# Side-chain swaps in a nanobody against a PTS IIA component

The target was the PTS system cellobiose-specific IIA component from Spiroplasma.

Target sequence: MNEKIINVSMELIATSGNAKSLGLSAINMAKEGDFEKSKETLKEAKLELNKVHKIHAELISDEAGGEKLDISLLFIHSQDHLTSAIIILDLAEHLINLYSLNN

Starting nanobody, numbered sequentially along the chain: QVQLVESGGGLVQAGGSLRLSCAASGFTGSILAWHWYRQAPGKEREWVAAIYSSTGSTHYADSVKGRFTISRDNAKNTVYLQMNSLKPEDTAVYYCNVLIQEDDDTAEEYWGQGTQVTVSA

This is the structural model for those sequences.
């Protein structure tokens, strides 16, 4: 269990960071006027973040089967990265829309 | 039917290098991302590296950063993992993972069968 939580936490951090990076790139593409590439990049970011869905489903299934999760500071920290990525991608869509309206 | 074939694994001494490859076939959608994972005996699978189609950006786990390089050849639908300065703790079965867009709102992951990398002291 401890190794599983460490590995899950590291994957959450990595996937969230990668998705956030794609979202920030999409904003910059819209800022530079490349709205088609911006929309494609944001879509890729959201689809990459869907890998988290599989991780959460596995954890829920394990807990429903009676397994106790050993919550750590690393796991809590990984949730911060996930939340940050979700917020960034939501805001990125609005920022991209604003850039398209001003051009 | 989507197939992933990893190759390039083997036995190497510590400090050595290996280059893994993974070729995808049998898909109709667009490749969004490539990932490499590894799993040592008795351990959980861990993420190693990623490369994204839209930006070409690369990302690495801290444990391999500076030693491993992910790259791709879009014409061959192939991803590579150049592994330098190998350590015994890099010993694992290495799996490629590809994220393929099914339609505008969905993508699916596909996994290879793995290739063994063994690093001797």
């Amino acid at each position: 269990m401890n190794e599983k939580i460490i590995n899950v936490s590291m994957e959450l951090i990595a996937t969230s960071g990668n998705a956030k990076s794609l979202g920030l790139s999409a904003i910059n593409m819209a800022k530079e006027g490349d709205f088609e590439k911006s929309k494609e990049t944001l879509k890729e970011a959201k689809l990459e973040l869907n890998k988290v869905h599989k991780i959460h489903a596995e954890l829920i299934s394990d807990e429903a089967g009676g397994e106790k999760l050993d919550i750590s500071l690393l796991f809590i920290h990984s949730q911060d990265h996930l939340t940050s990525a979700i917020i960034i991608l939501d805001l990125a869509e609005h920022l991209i829309n604003l850039y398209s309206l001003n051009n | 039917q989507v197939q992933l074939v990893e190759s390039g694994g083997g036995l190497v001494q510590a400090g050595g290098s290996l280059r893994l490859s993974c070729a995808a076939s049998g898909f109709t959608g667009s490749i969004l991302a490539w990932h490499w994972y590894r799993q040592a005996p008795g351990k959980e699978r861990e993420w190693v590296a990623a490369i994204y189609s839209s930006t070409g950006s690369t990302h690495y786990a801290d444990s391999v950063k500076g030693r491993f390089t992910i790259s791709r050849d879009n014409a061959k639908n192939t991803v590579y993992l150049q592994m330098n300065s190998l350590k015994p703790e890099d010993t694992a079965v290495y799996y490629c993972n590809v994220l393929i867009q099914e339609d505008d709102d969905t993508a699916e992951e596909y996994w290879g069968q793995g290739t063994q990398v063994t690093v001797s002291a």

Every structure and effect reported here was predicted by computation, not measured.

## CDR contacts around target Asn18 and Glu40 to Lys54

Step 1 combined the binder swaps Ala33→Lys in CDR1 and Asp105→Glu and Ala107→Asn in CDR3, and the predicted effect was strongly negative. Ala33 had grazed target Glu44 and Glu48, while Asp105 had brushed target Leu47 and Ala107 had rested against it. The variant could not be placed reliably, so the nearby acids gave no assurance that a lysine would find a partner.

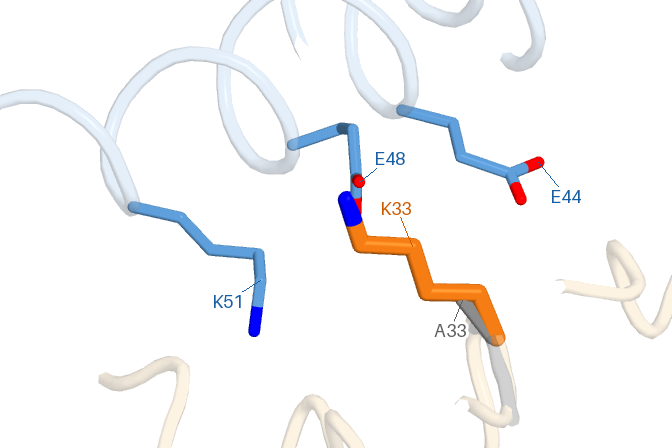
Ala33→Lys overlaid on the earlier pose near target Glu44, Glu48 and Lys51, with the old side chain gray, the new one orange and target residues blue. These views use one predicted model apiece and draw its polar contacts as dashes; some don't hold up in repeat predictions, and the text doesn't count them.

In step 2, Ala50→Lys and Thr55→Ser in CDR2, with Asp104→Gln in CDR3, were strongly disfavored by the calculation. Ala50 had just reached target Asn18, Thr55 had leaned on target Leu22, and Asp104 had formed a salt bridge with target Lys43. No dependable binding mode emerged. Crowding by lysine, loss of threonine's methyl group or loss of the acid could each have contributed.

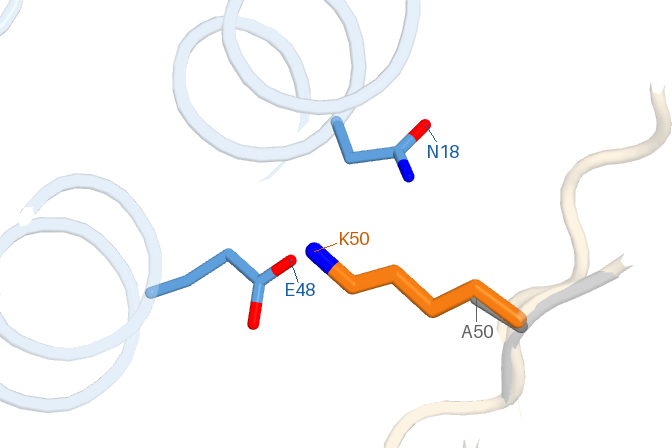
Ala50→Lys overlaid on the earlier pose, with target Asn18 and Glu48.

Step 3 made Tyr52→Gln and Ser54→Thr in CDR2 and Glu109→Met in CDR3, with a large negative predicted effect. Tyr52 had hydrogen-bonded to target Asn18 and Glu48 and lain against target Leu22 and Glu44. Ser54 had hydrogen-bonded to target Glu44, and Glu109 had paired with target Lys51. Removing a ring and a charge together may explain why the new arrangement was uncertain.

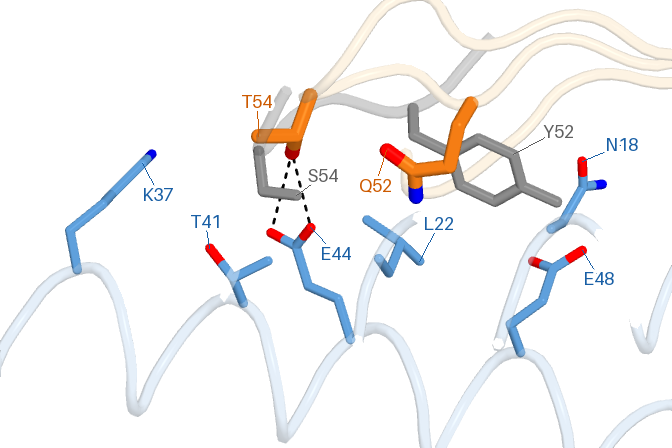
Tyr52→Gln and Ser54→Thr, with target Asn18, Leu22, Thr41, Glu44 and Glu48.

Step 4, still on the starting sequence, paired Gln101→Arg with Asp104→Glu in CDR3 and was favored by the calculation. Gln101 had only skimmed target Lys43, whereas Arg101 formed a salt bridge with target Glu40 and lay along target Leu47. Glu104 kept the bridge to target Lys43 and added packing against it. Longer charged side chains plausibly reached this helix better, although neither swap was tested alone.

The binder also shifted. Its framework Glu44 gained a salt bridge with target Lys4 and its Trp47 a backbone hydrogen bond with target Asn7, while contact with target Glu3 and the bond from binder His35 to target Glu48 were lost. This variant became the working design.

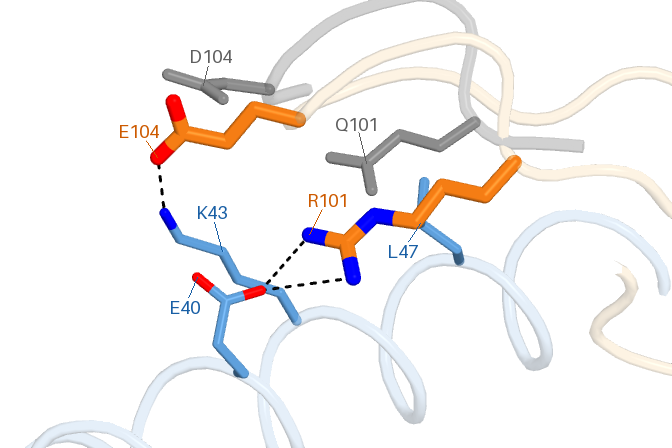
Gln101→Arg and Asp104→Glu, with target Glu40, Lys43 and Leu47.

Step 5 introduced Tyr52→Phe in CDR2 with Asp103→Ser and Glu109→Asp in CDR3, and the predicted effect was positive. In the shifted pose, Tyr52 had hydrogen-bonded to target Thr15 and touched target Asn18 and Glu48. Phe52, lacking the hydroxyl, settled against target Ala14 and Asn18. Glu109 had engaged only target Lys51, but the shorter Asp109 bridged to target Lys54 as well. Position 103 made no lasting contact in either form.

Nearby, binder Glu108 paired with target Lys54, and binder Asn97 gained a hydrogen bond to target Lys51 as binder Tyr37 lost its own. Binder Asp62 also met target Met10. Fuller pairing of the lysines may have helped, though the credit could not be divided. All three swaps were carried forward.

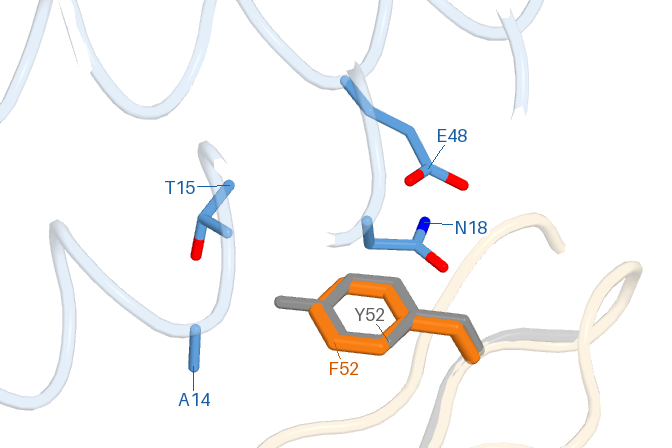
Tyr52→Phe, with target Ala14, Thr15, Asn18 and Glu48.

## CDR2 and the loop residues facing target Lys43 and Leu47

Step 6 restored two starting residues through Phe52→Tyr and Glu104→Asp, which the calculation strongly disfavored. Phe52 had sat against target Ala14 and Asn18, and Glu104 had bridged to target Lys43. The variant had no trustworthy pose. Both restored residues had made contacts in the starting design, so the contacts did not explain a drop this large.

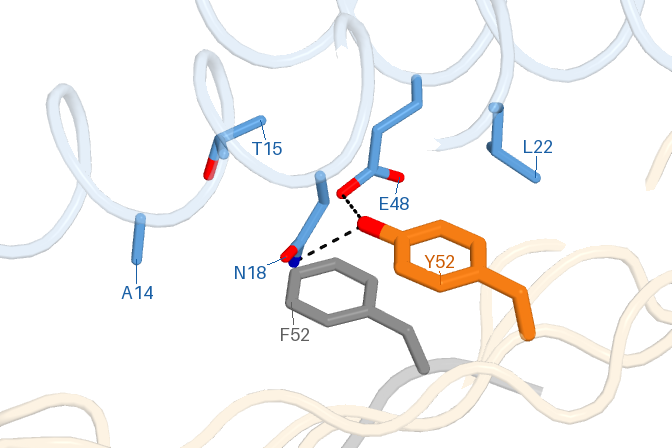
Phe52→Tyr, with target Ala14, Thr15, Asn18, Leu22 and Glu48.

For step 7, Leu99→Phe and Glu104→Tyr in CDR3, the predicted effect was sharply negative. Leu99 had rested on target Glu48, and Glu104 had offset the charge of target Lys43. New contacts could not be assigned, but tyrosine would not normally sustain that salt bridge, and a rigid ring may have fitted poorly at position 99.

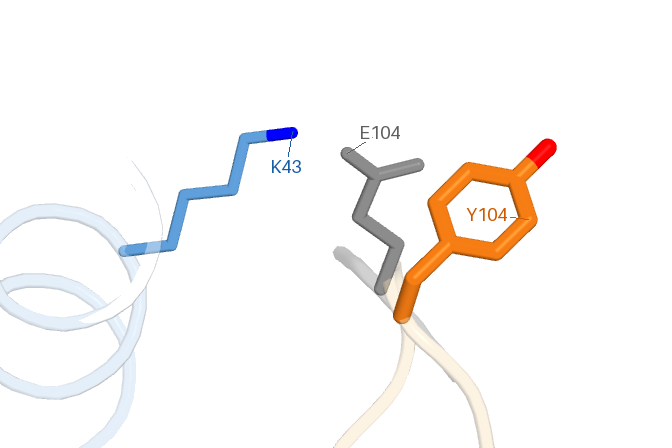
Glu104→Tyr superimposed on the earlier pose, beside target Lys43.

Step 8 joined Thr55→Leu in CDR2 to Ala107→Thr in CDR3 and was heavily disfavored by the calculation. Thr55 had served a mixed surface, hydrogen-bonding to target Asn18 while touching target Leu22, and Ala107 had sat against target Leu47. The variant's placement was unresolved. Leucine lacked the hydroxyl for that bond, and a branched residue at 107 may have needed too much room.

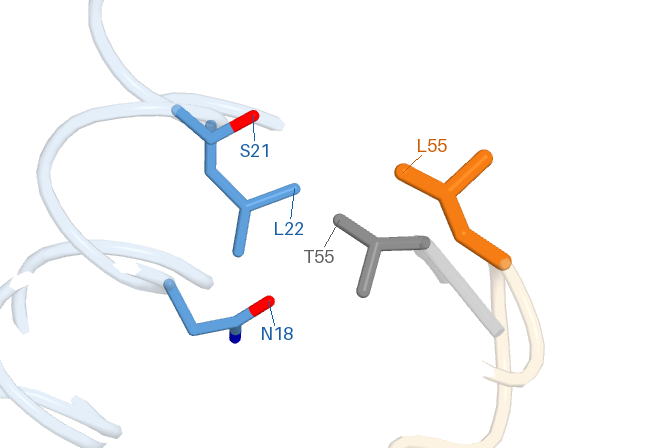
Thr55→Leu superimposed on the earlier pose, with target Asn18, Ser21 and Leu22.

In step 9, Leu32→Tyr in CDR1 accompanied Glu104→Ala and Asp105→Ser in CDR3, giving a strongly negative predicted effect. Leu32 had nestled among target Glu44, Leu47 and Glu48, whereas Asp105 had scarcely met the target. No convincing complex was obtained, perhaps because alanine gave up the bridge to target Lys43 or because tyrosine overfilled the leucine's space.

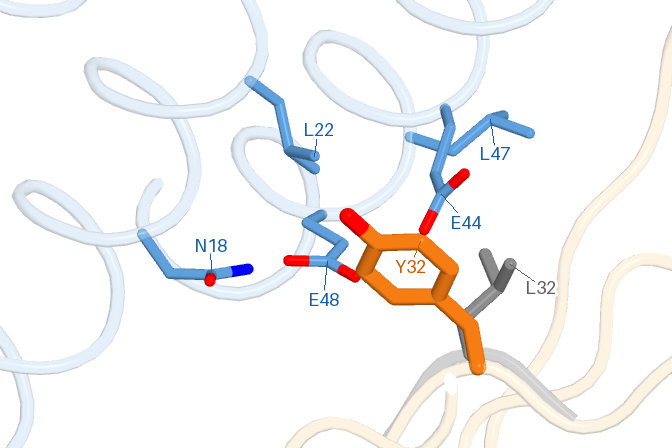
Leu32→Tyr overlaid on the earlier pose, with target Asn18, Leu22, Glu44, Leu47 and Glu48.

Step 10 comprised Phe52→Ser and Ser54→His in CDR2 and Glu108→Gln in CDR3. The calculation disfavored it by a wide margin. The swaps removed the ring against target Ala14 and Asn18, the small hydrogen-bonding partner of target Glu44 and an acid paired with target Lys54. Any of these losses could have left the binder without a settled position.

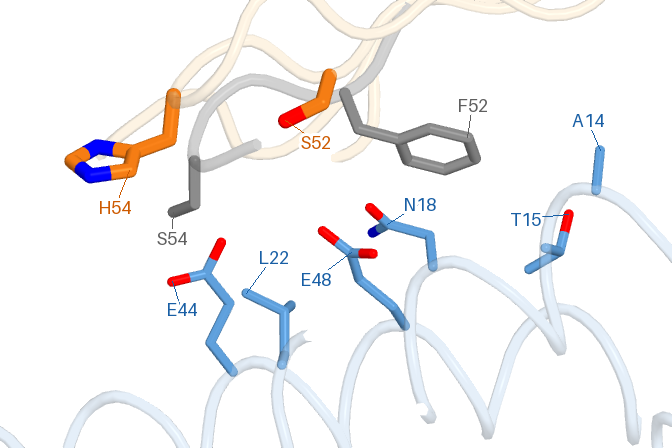
Phe52→Ser and Ser54→His overlaid on the earlier pose, with target Ala14, Asn18, Leu22 and Glu44.

Step 11 made Ser54→Thr in CDR2 and Ala107→Val in CDR3, and its predicted effect was strongly negative. Ser54 had hydrogen-bonded to target Glu44 and Ala107 had touched target Leu47, but the variant yielded no reliable geometry. Both swaps added branching close to the backbone while preserving the general chemistry, which suggested that at least one site had little spare room.

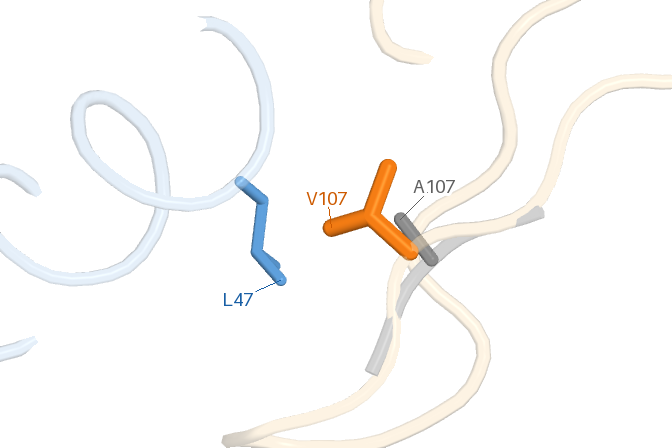
Ala107→Val superimposed on the earlier pose, beside target Leu47.

Step 12 stayed within CDR2, where Phe52→Met, Ser54→Asn and Thr55→Asp were strongly disfavored by the calculation. The old residues had together contacted target Ala14, Asn18, Leu22 and Glu44, and the new ones could not be located with confidence. Flexible methionine may have replaced the flat ring poorly, and aspartate would have brought a charge beside the nonpolar target Leu22.

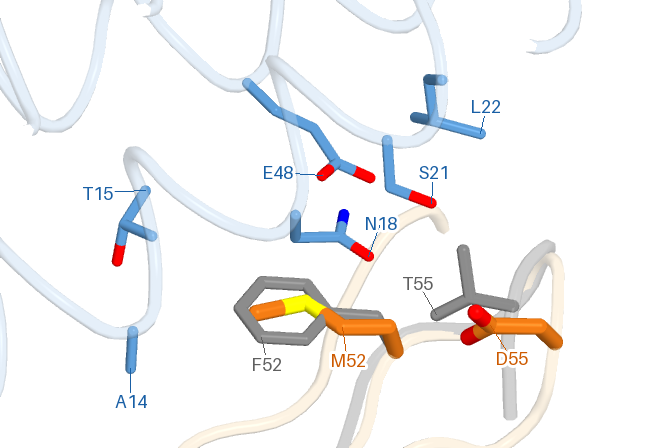
Phe52→Met and Thr55→Asp overlaid on the earlier pose, with target Ala14, Thr15, Asn18, Ser21 and Leu22.

With His59→Trp in CDR2 and Glu104→Trp in CDR3, step 13 had a large negative predicted effect. His59 had lain against target Ala14, and Glu104 against target Lys43. The binding mode became uncertain. Tryptophan may have been too bulky at either site, and at 104 it could not supply the negative charge.

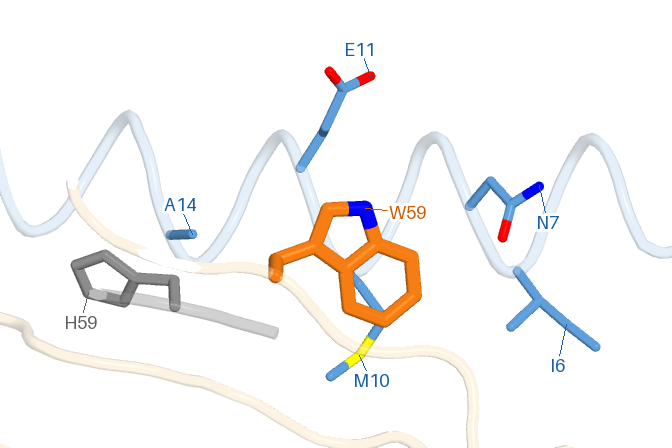
His59→Trp, with target Ile6, Asn7, Met10, Glu11 and Ala14.

Step 14 tested Thr55→Glu in CDR2 with Arg101→Phe in CDR3, a pair the calculation heavily disfavored. Thr55 had contacted target Asn18 and Leu22, while Arg101 had spanned target Glu40 and Leu47. No credible pose remained. Phenylalanine could in principle cover the leucine but could not form the salt bridge, and glutamate may have suited the surface near target Leu22 poorly.

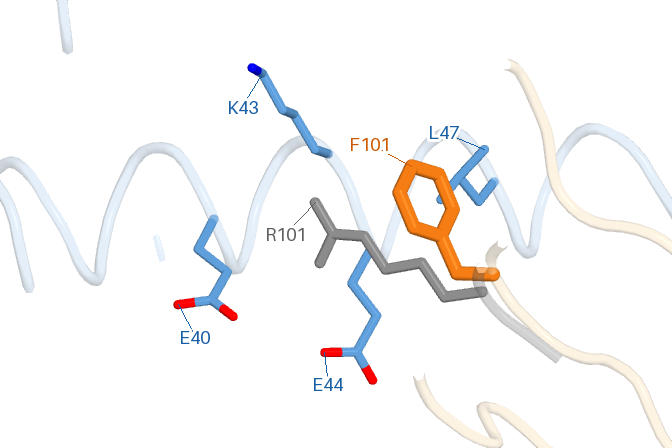
Arg101→Phe superimposed on the earlier pose, with target Glu40, Lys43, Glu44 and Leu47.

## CDR1 and target Lys51

Step 15 placed Gly29→Phe and His35→Tyr in CDR1, and the predicted effect was positive. Neither residue at position 29 held a steady contact, and Tyr35 leaned on target Lys51 as His35 had. Elsewhere, binder Leu32 lost touch with target Glu48, and binder Asp62 with target Met10. These contacts did not explain the gain, although a better ring fit or an altered loop shape was conceivable. Both swaps entered the working design.

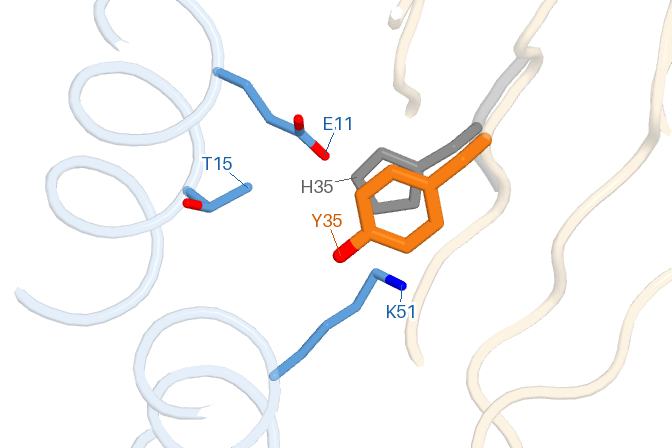
His35→Tyr, with target Glu11, Thr15 and Lys51.

In step 16, Leu32→Phe and Tyr35→Arg in CDR1, together with Leu99→Ala in CDR3, were strongly disfavored by the calculation. Leu32 had covered target Glu44 and Leu47, Tyr35 target Lys51, and Leu99 target Glu48. The variant lacked a well-defined orientation. Arginine may have been repelled by the lysine, while the other swaps could have crowded one site and hollowed out another.

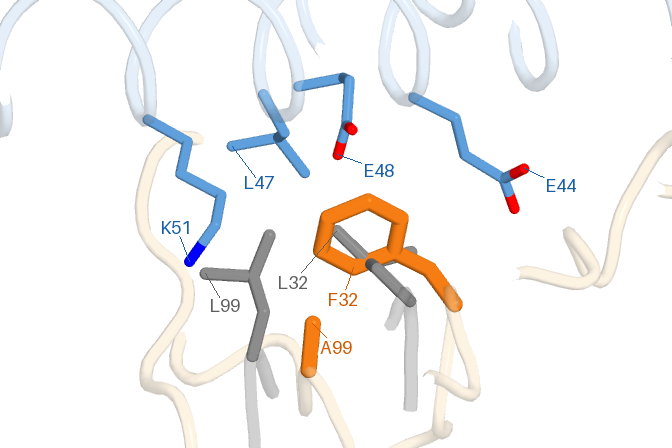
Leu32→Phe and Leu99→Ala, with target Glu44, Leu47, Glu48 and Lys51.

Step 17 altered each CDR through Tyr35→Val, Phe52→Arg and Ala107→Tyr, with a sharply negative predicted effect. Tyr35 had rested on target Lys51, Phe52 by now on target Thr15 and Asn18, and Ala107 on target Leu47. No replacement contacts could be trusted. Removing the existing rings while adding one at a small site probably spoiled the match in shape.

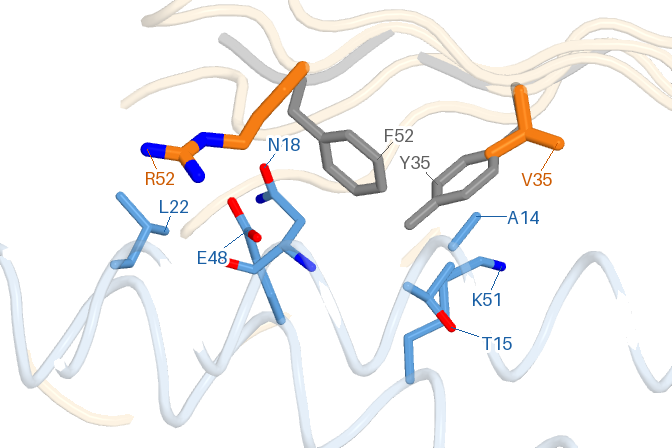
Phe52→Arg and Tyr35→Val overlaid on the earlier pose, with target Thr15, Asn18, Glu48 and Lys51.

## CDR2 along target Thr15 to Leu22

Step 18 combined Phe52→Tyr and Thr55→Ile in CDR2 and was disfavored by the calculation. Tyr52 stayed against target Asn18 but exchanged target Thr15 for Glu48. Ile55 touched target Ser21 and Leu22, giving up threonine's hydrogen bond to target Asn18. Farther away, binder Arg101 came close to the like-charged target Lys43, and binder Glu104 lost its packing on that lysine. The added nonpolar contact apparently did not repay these costs, and the working design was unchanged.

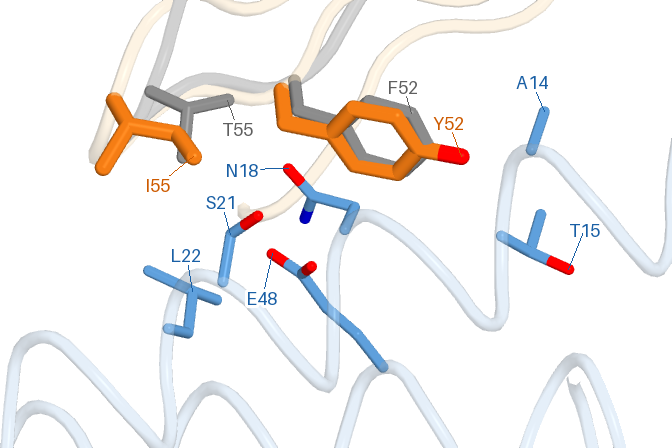
Phe52→Tyr and Thr55→Ile, with target Thr15, Asn18, Ser21, Leu22 and Glu48.

## The interface as a whole

The best design overall came from step 15 and carried Gly29→Phe, His35→Tyr, Tyr52→Phe, Gln101→Arg, Asp103→Ser, Asp104→Glu and Glu109→Asp. The calculation strongly favored it over the start, although its interface was predicted with only moderate confidence.

Final sequence: QVQLVESGGGLVQAGGSLRLSCAASGFTFSILAWYWYRQAPGKEREWVAAIFSSTGSTHYADSVKGRFTISRDNAKNTVYLQMNSLKPEDTAVYYCNVLIRESEDTAEDYWGQGTQVTVSA

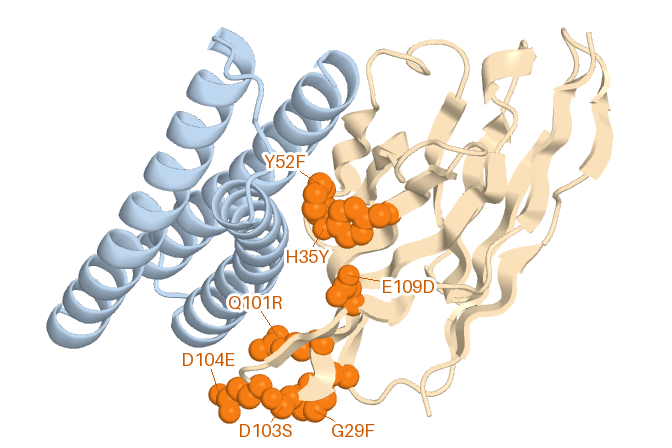
The final complex, with the target pale blue, the binder pale orange and side chains that differ from the start as orange spheres.

The predictions favored a CDR3 whose charges complemented the target helix from Glu40 to Lys54. Binder Arg101 met target Glu40, binder Glu104 met target Lys43, and binder Glu108 and Asp109 together served target Lys51 and Lys54. Length appeared to matter as well as charge, with glutamate retained at 104 and aspartate at 109. Binder Leu32, Leu99 and the small Ala107 supplied nonpolar packing around target Leu47 and Glu48, with a ring at binder position 35 against target Lys51.

In CDR2, the predictions favored phenylalanine at 52 against target Thr15 and Asn18, histidine at 59 against target Ala14, and small hydroxyl residues: Thr55 and Ser57 for target Asn18, and Ser54 for target Glu44. Framework Tyr37, Glu44 and Trp47 extended the interface along target Lys4 to Ala14 but were never varied.

The calculation disfavored variants that neutralized the paired charges, removed the ring at 52, or enlarged binder positions 32, 54, 55 or 107. Because every step changed several residues, these preferences applied to combinations and remained inferences for any single position.